Shaping a minibinder for bacterial ribosomal protein uS5

The surface this binder covers is a stretch of beta strands with neighboring loops and part of a helix, where valine, isoleucine and phenylalanine side chains lie among charged ones. It belongs to uS5, a protein of the bacterial small ribosomal subunit.

Target sequence: MLTPKNSKERRNTSRPPRGANRQAADSKNTLTDKVVFINRCAKVVKGGRRFSFSALIVSGDRQGRVGVGFGKANEVSEAIRKATVAAHKCLLNVAITANTLPHEVVGEFGGGRVLLRPASPGTGVIAGGGVRAMMEVVGIRDVLAKSLGSSNPTNVVKATLNALTTLRKREQVDQVRGKTTPFQGFLAAG

The binder is a 66-residue helical protein that meets the target with its first and third helices.

Starting sequence: DDDEEEDEIMDKQIALVNEAAQNGGMSRKNRRAFRALEREAREKGFKPVLKFQKDMKPMIKKYFGQ

Predicted structure:
Amino acid sequence: MLTPKNSKERRNTSRPPRGANRQAADSKNTLTDKVVFINRCAKVVKGGRRFSFSALIVSGDRQGRVGVGFGKANEVSEAIRKATVAAHKCLLNVAITANTLPHEVVGEFGGGRVLLRPASPGTGVIAGGGVRAMMEVVGIRDVLAKSLGSSNPTNVVKATLNALTTLRKREQVDQVRGKTTPFQGFLAAG
Amino acid sequence: DDDEEEDEIMDKQIALVNEAAQNGGMSRKNRRAFRALEREAREKGFKPVLKFQKDMKPMIKKYFGQ
């Protein structure tokens, strides 16, 4: 009756991070930011014209976190800064596996449709513009992507984010289906 | 009209930035085109909207992954 059974065997499922106290060696909690699209509009005010710029930024830690931000300002650099701050505030965790996706997904937003397919190591990121930026900042190194709908950059990036947030690891699928016990009420000869 | 010419130059520079974002970098041809638009703006008396050294190089370095 001395010690409880110490049977906390770790599953063989690999996961980042690499252990409790080693994150600093590989990452300094550095977010990577990428510009996806810059747009311009003019505002007509008394005393002349004023320019307004908008920026679409994606950010991530290359370890499964990704965010999308939008910013608007009278200078491009300020629009980018505002968009970057916005992206940093809405980082989402994405289930990635072995530098790729756990399964194929399609994401949609507005008229945008994006198909993401897992790829073998060494394939690289086969994706256009905004989808490529999203893959790079989230830490997916091997993926096949196709943009199937609108080429609008905002719709494409948001469709990609929607696809990424629907990704599920095998562990999450097992929870949804209740695979912890075969027949909970019957206790069949099990 | 000066406003239309300024808008056109700015829109062309922004298009080059957006192409660079989509391609993950800016080609040598597009870098030359960007600088030519900057020079055109100065020659026409416009304040350059986007400058290669001030705006584009930091953007490439930080945001485009080159």

All structures and outcomes here come from computer predictions of the interface, not from measurements. Every change is made in the binder, and each variant is compared with the working design, the best one up to that point.

1. Q: Binder Asn18, in helix 1, rests on target Phe37 and hydrogen-bonds to the Ile38 backbone, while binder Gly65 grazes target Lys34. Is predicted binding gained or reduced with N18T and G65N? A: Reduced. Thr18 only brushes target Ile38, Asn65 finds no lasting partner, and the binder shifts. Losing the backbone bond may contribute, though the two changes are not tested separately. The starting design stays.

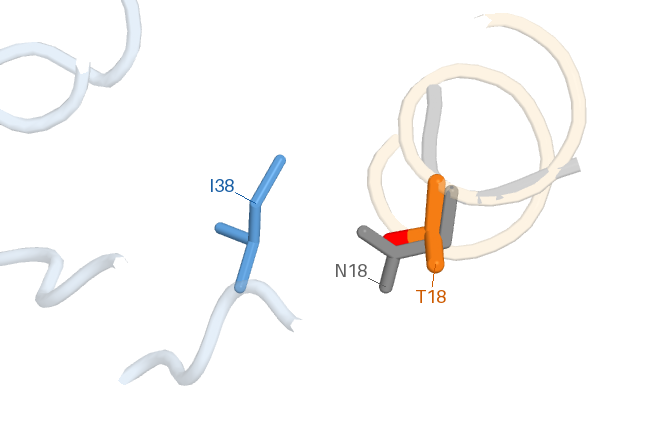
N18T near target Ile38, with the old binder laid onto the new pose, the old side chain gray, the new one orange and target residues blue. Throughout, dashed lines are the polar contacts of just the one model drawn; the description keeps to bonds found in a majority of the models.

2. Q: Binder Asp3, early in helix 1, lies against target Arg49, forming a salt bridge and a backbone hydrogen bond. Judge the D3A variant: does predicted binding drop? A: No, it holds steady. Ala3 hardly reaches the arginine. Binder Glu6 and Asp7 also pair with it, which probably makes Asp3 dispensable. The change is not kept.

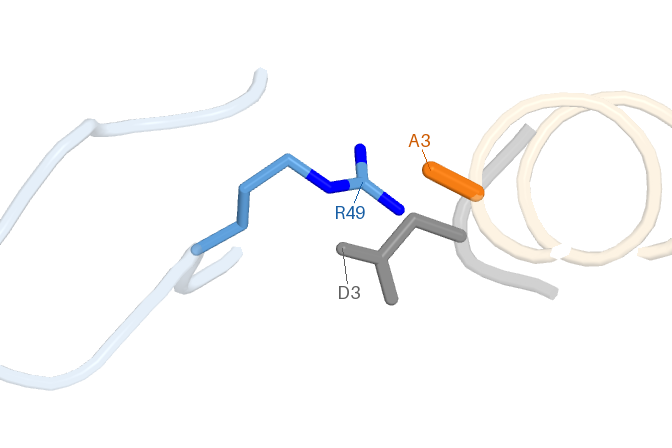
D3A beside target Arg49.

3. Q: Binder Glu6 pairs with target Arg49 and touches Phe51; binder Asn18 meets target Phe37 and Ile38. Give a verdict on E6R with N18Q: tighter, looser, or the same predicted binding? A: Looser. Gln18 preserves the packing and backbone bond, but Arg6 makes only glancing contact. An arginine facing target Arg49 plausibly brings repulsion, although the longer glutamine could also carry a cost. Both are dropped.

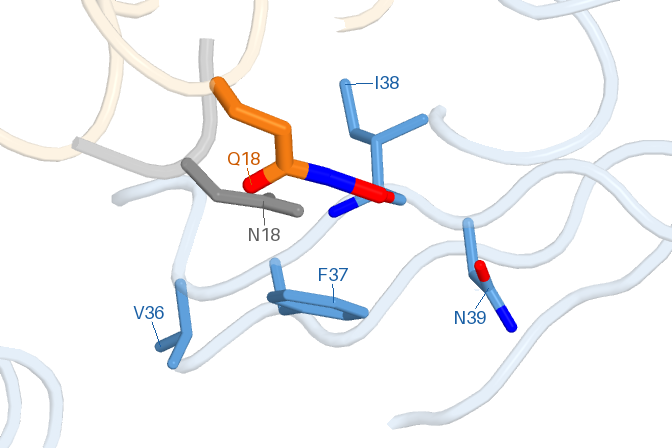
N18Q with target Val36, Phe37, Ile38 and Asn39.

4. Q: Binder Met10, in helix 1, nestles among target Arg40, Phe51 and Phe53; binder Phe64, in helix 3, touches target Val35. Is predicted binding gained or reduced with M10D and F64Q? A: Reduced, and neither is kept. The binder cannot be placed reliably, so its new contacts are unknown. Making two hydrophobic contact residues polar is the likely problem.

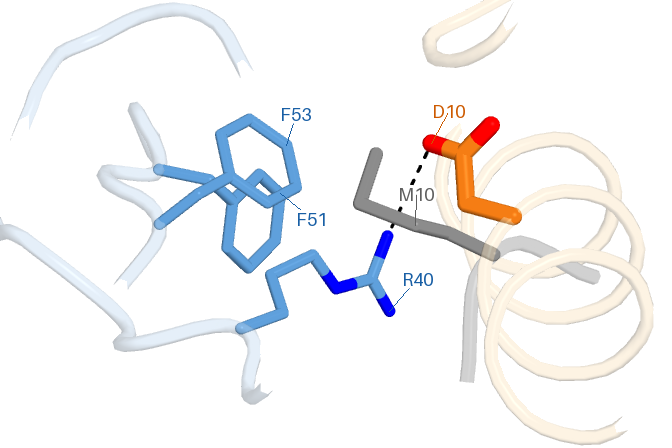
M10D with target Arg40, Phe51 and Phe53.

5. Q: Binder Met10 covers target Arg40, Phe51 and Phe53, and binder Ala21, later in helix 1, touches target Val36. Judge M10E with A21T: does modelled binding drop? A: Yes, it drops. Glu10 forms salt bridges with target Arg40 and Arg49 but leaves Phe53. Thr21 touches target Val35 and Val36 and bonds to the latter's backbone. The added polar contacts apparently cannot replace methionine's hydrophobic packing, and the variant is set aside.

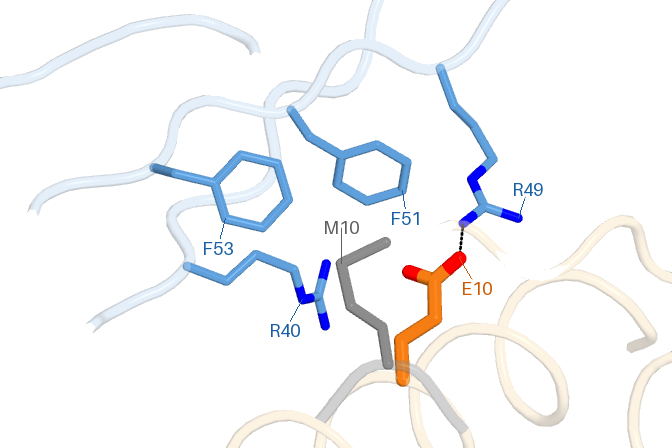
M10E among target Arg40, Arg49, Phe51 and Phe53.

6. Q: In binder helix 3, Val49 touches target Phe53, and Tyr63 lies across target Asp33, Lys34, Val35 and Ile80. Give a verdict on V49L with Y63E: tighter, looser, or the same? A: Much tighter in the prediction, and this becomes the working design. Leu49 has no stable contact, while Glu63 touches target Lys34 and Val35 and hydrogen-bonds to the Val35 backbone. Binder Lys51 now pairs with target Glu75, and binder Phe52 meets target Phe53 and Val76, as binder Leu50 leaves that valine. The helix seems better seated, though neither change can take sole credit.

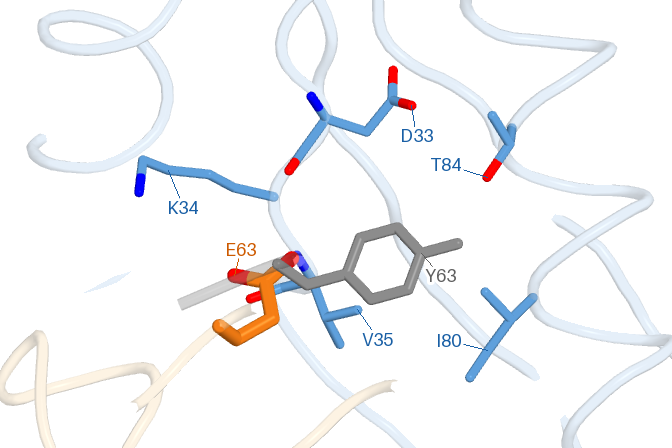
Y63E with target Asp33, Lys34, Val35, Ile80 and Thr84.

7. Q: Binder Met10 sits against target Arg40, Phe51 and Phe53, and binder Met56, in helix 3, against target Val76. Is predicted binding gained or reduced with M10L and M56W? A: Greatly reduced, so both are discarded. Leu10 misses target Phe51, Trp56 still touches target Val76, and binder Glu63 loses its backbone bond. Leucine may lack the reach, or the bulky tryptophan may disturb helix 3.

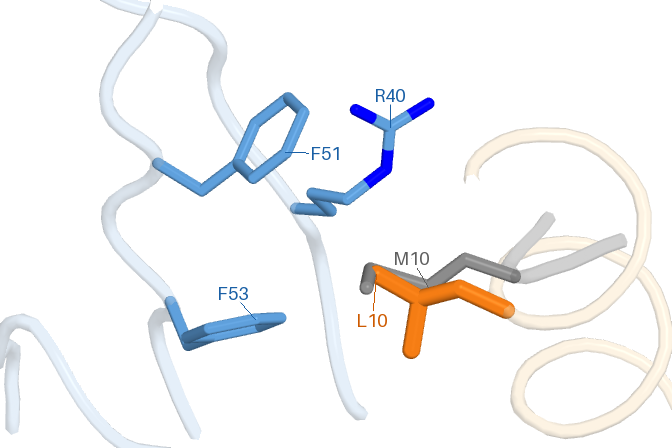
M10L beside target Arg40, Phe51 and Phe53.

8. Q: Binder Met10 contacts target Arg40, Phe51 and Phe53, while binder Asn18 contacts target Phe37 and Ile38. Judge M10E with N18W: does predicted binding drop? A: Yes, sharply, and the working design stands. No dependable bound arrangement emerges. A charge at a hydrophobic site and a large ring in place of a small polar group could each be responsible.

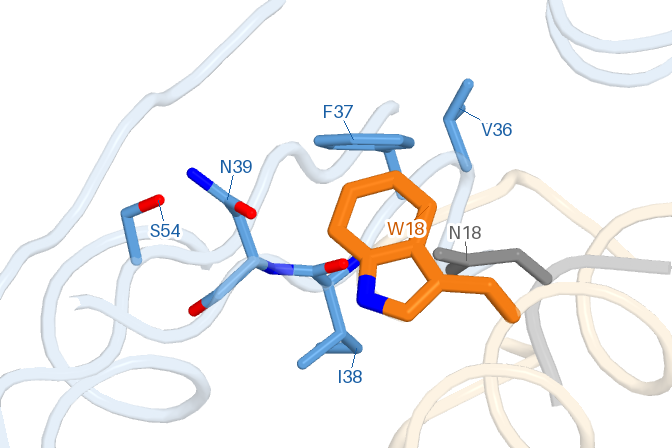
N18W, with the variant laid onto the earlier design's pose, near target Val36, Phe37, Ile38, Asn39 and Ser54.

9. Q: Binder Glu19, in helix 1, has no consistent contact with the target. Give a verdict on E19K: tighter, looser, or the same predicted binding? A: About the same. Lys19 also lacks a partner, which probably explains why reversing the charge matters so little. Glu19 stays.

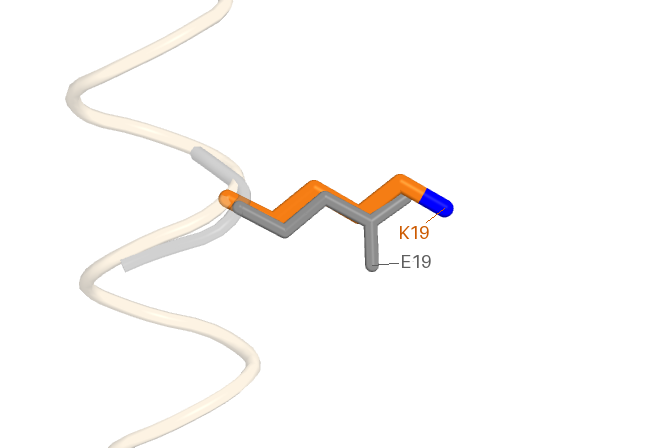
E19K, with no target residue close enough to draw.

10. Q: Binder Asn18 touches target Phe37 and bonds to the Ile38 backbone; binder Lys62, in helix 3, skims target Asp33. Is computed binding gained or reduced with N18D and K62R? A: Reduced, and neither is adopted. Asp18 retains the bond and touches both target residues, while Arg62 has no lasting contact. The contacts do not clearly explain the loss, though partly burying a charge at position 18 might be costly.

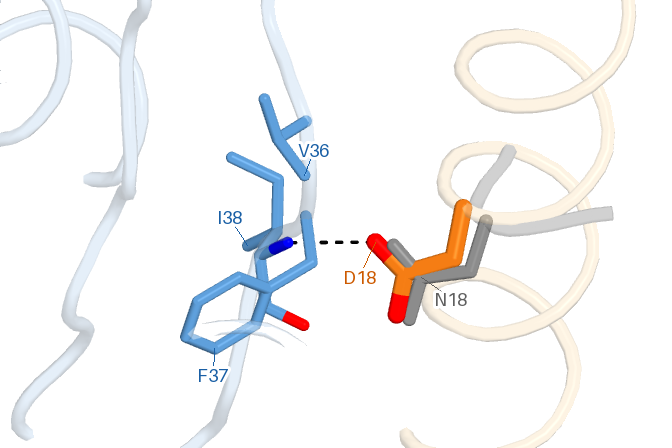
N18D with target Val36, Phe37 and Ile38.

11. Q: Binder Ala21 touches target Val36. Binder Asp55, in helix 3, rests on target Ser77, near the like charge of target Glu75. Judge A21W with D55K: does predicted binding drop? A: Yes, steeply. Lys55 gains a salt bridge to target Glu75 and Trp21 reaches target Val35 and Ile38, but binder Met59 loses its contact with Val35 and binder Glu63 its backbone bond. Tryptophan may crowd the strand, or the aspartate may matter more than its charge suggests. Both changes are left behind.

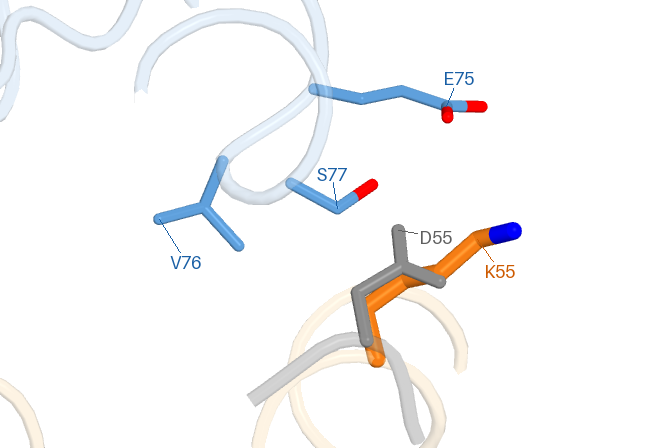
D55K beside target Glu75, Val76 and Ser77.

12. Q: Binder Ala21 offers just a methyl group to target Val36. Give a verdict on A21L: tighter, looser, or the same predicted binding? A: Tighter, and it joins the working design. Leu21 covers both target Val35 and Val36. This lone change earns the credit, probably because a medium-sized hydrophobic side chain buries more of the two valines.

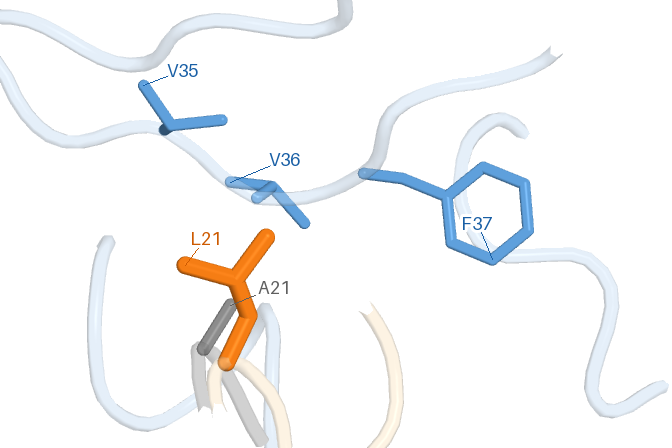
A21L with target Val35, Val36 and Phe37.

13. Q: Binder Asn18 engages target Phe37 and the Ile38 backbone, and binder Phe52 leans on target Phe53 and Val76. Is modelled binding gained or reduced with N18V and F52M? A: Reduced, so neither is retained. Met52 keeps the same partners, and Val18 touches target Val35 and Ile38 without the hydrogen bond. The binder shifts, losing its Lys51 salt bridge and Glu63 backbone bond despite new contacts from its Glu6 and Gln22. As with threonine, a branched residue lacking that bond may let the pose slip.

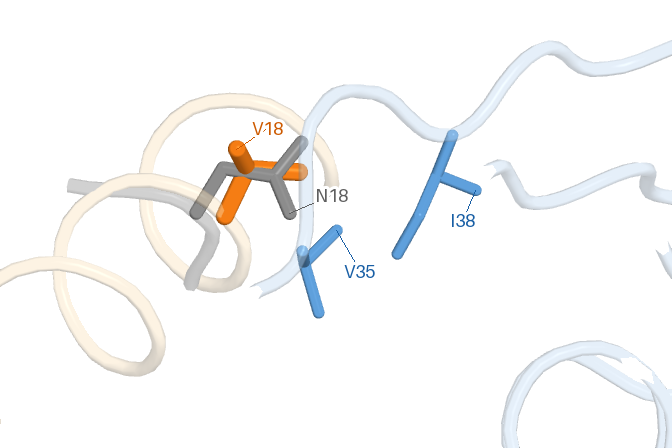
N18V near target Val35 and Ile38, with the old binder laid onto the new pose.

14. Q: Binder Asp1, at the chain's tip, and Glu38, in helix 2, make no regular target contact. Judge D1S with E38M: does predicted binding drop? A: No, it holds steady. Ser1 and Met38 are equally uninvolved, presumably because both lie outside the interface. They are not carried forward.

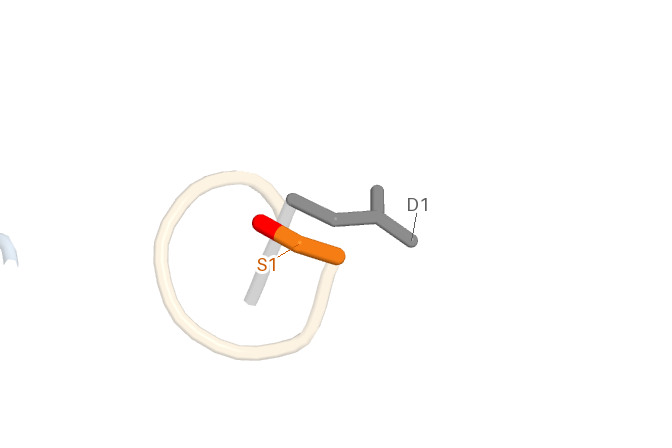
D1S, with no target residue near enough to show.

15. Q: In binder helix 3, Pro58 has no settled target contact, and Met59 touches target Ile80. Give a verdict on P58A with M59V: tighter, looser, or the same predicted binding? A: Tighter, and both enter the working design. Ala58 remains without a partner, while Val59 meets target Ile38. Binder Pro48 gains target Phe51, and binder Lys51 lies against target Glu75 and hydrogen-bonds to Ser77. Removing a mid-helix proline may relax the helix, or valine may fit more closely; the pair leaves this open.

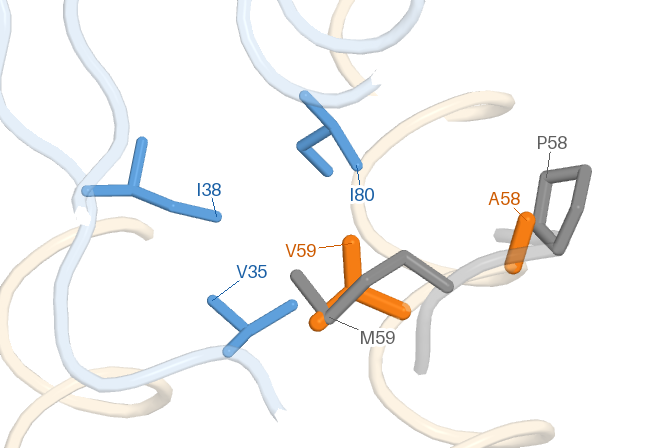
M59V and P58A with target Val35, Ile38 and Ile80.

16. Q: Binder Met10 lies on target Arg40, Phe51 and Phe53; binder Glu63 touches target Val35 and bonds to its backbone. Is predicted binding gained or reduced with M10E and E63K? A: Greatly reduced. Glu10 pairs with target Arg40 but gives up Phe51, and Lys63 holds no stable contact. Weakening both ends of the interface probably explains the size of the loss. The working design is unchanged.

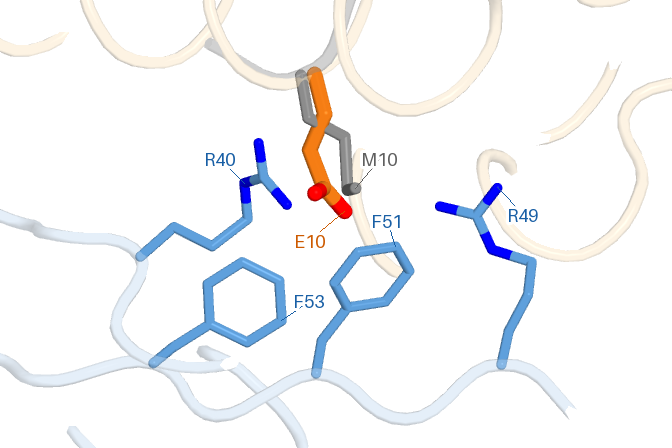
M10E with target Arg40, Arg49, Phe51 and Phe53.

17. Q: Binder Val59 touches target Ile38. Judge the V59I variant: does computed binding drop? A: No, it stays about level. Ile59 reaches target Val35 and Ile80 as well, but binder Glu63 loses its packing against Val35. The gain and loss may cancel, and Val59 remains.

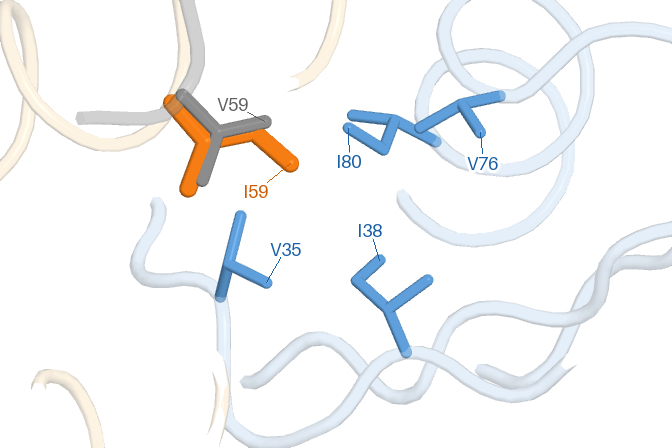
V59I among target Val35, Ile38, Val76 and Ile80.

18. Q: Binder Asp55, close to target Glu75, now touches target Val76 and Ser77, hydrogen-bonding to both backbones and the serine side chain. Give a verdict on D55I: tighter, looser, or the same predicted binding? A: Far looser, so Asp55 stays. Ile55 touches the same two residues without those bonds, and binder Lys51 loses its bond to target Ser77. Aspartate probably caps the exposed backbone at the start of a target helix, a benefit that would outweigh the nearby like charge.

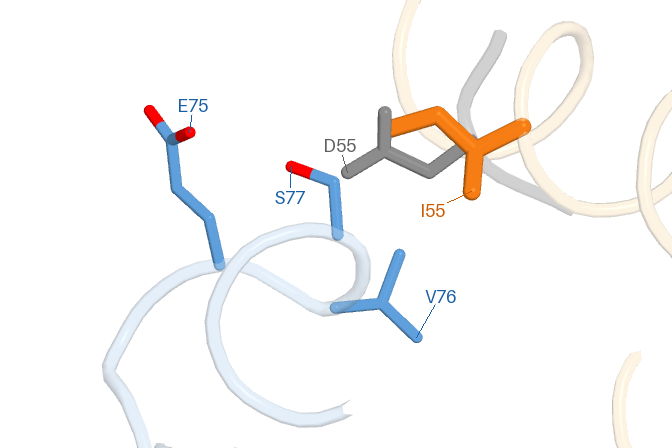
D55I beside target Glu75, Val76 and Ser77.

The best design overall is variant 15, which carries A21L, V49L, P58A, M59V and Y63E. It is predicted to bind far better than the start, and its interface is modelled with confidence.

Final sequence: DDDEEEDEIMDKQIALVNEALQNGGMSRKNRRAFRALEREAREKGFKPLLKFQKDMKAVIKKEFGQ

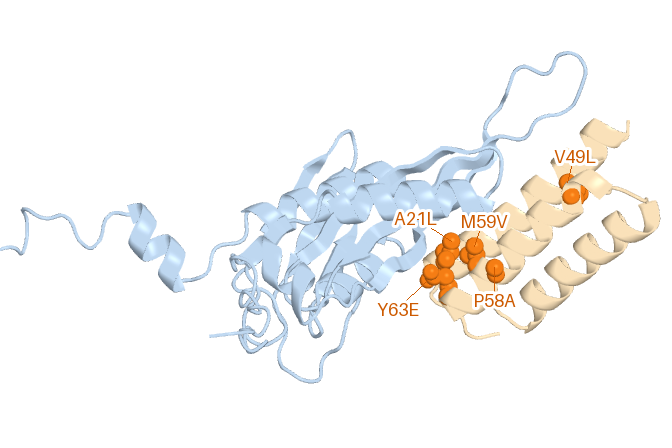
The whole final complex, with the target pale blue, the binder pale orange and the side chains that differ from the start as orange spheres.

On this target, the predictions favor polar side chains that bond to exposed backbone. Binder Asp55, facing target Val76 and Ser77, has the clearest support. Binder Glu63 and Asn18 play similar parts at target Val35 and Ile38, though both are changed only alongside other positions. Every variant replacing Asn18 fares worse, even when the bond survives.

Around these bonds, the predictions favor hydrophobic side chains of fitting size: leucine at binder position 21 over target Val35 and Val36, methionine at 10 against target Phe51 and Phe53, and valine or isoleucine at 59, next to Ala58, against target Ile38. Binder Phe52 and Met56 cover target Val76. Acidic residues in helix 1 complement target Arg40 and Arg49, although binder Asp3 can be spared, and binder Lys51 pairs with target Glu75.

The predictions argue against trading Asp55's hydrogen bonds for hydrophobic contact. With less certainty, since the changes come in pairs, they also disfavor acids at binder position 10, positive charges at 6, 55 or 63, and tryptophan at 18, 21 or 56. The changes tried at positions 1, 19 and 38, which lack target contacts, make little predicted difference.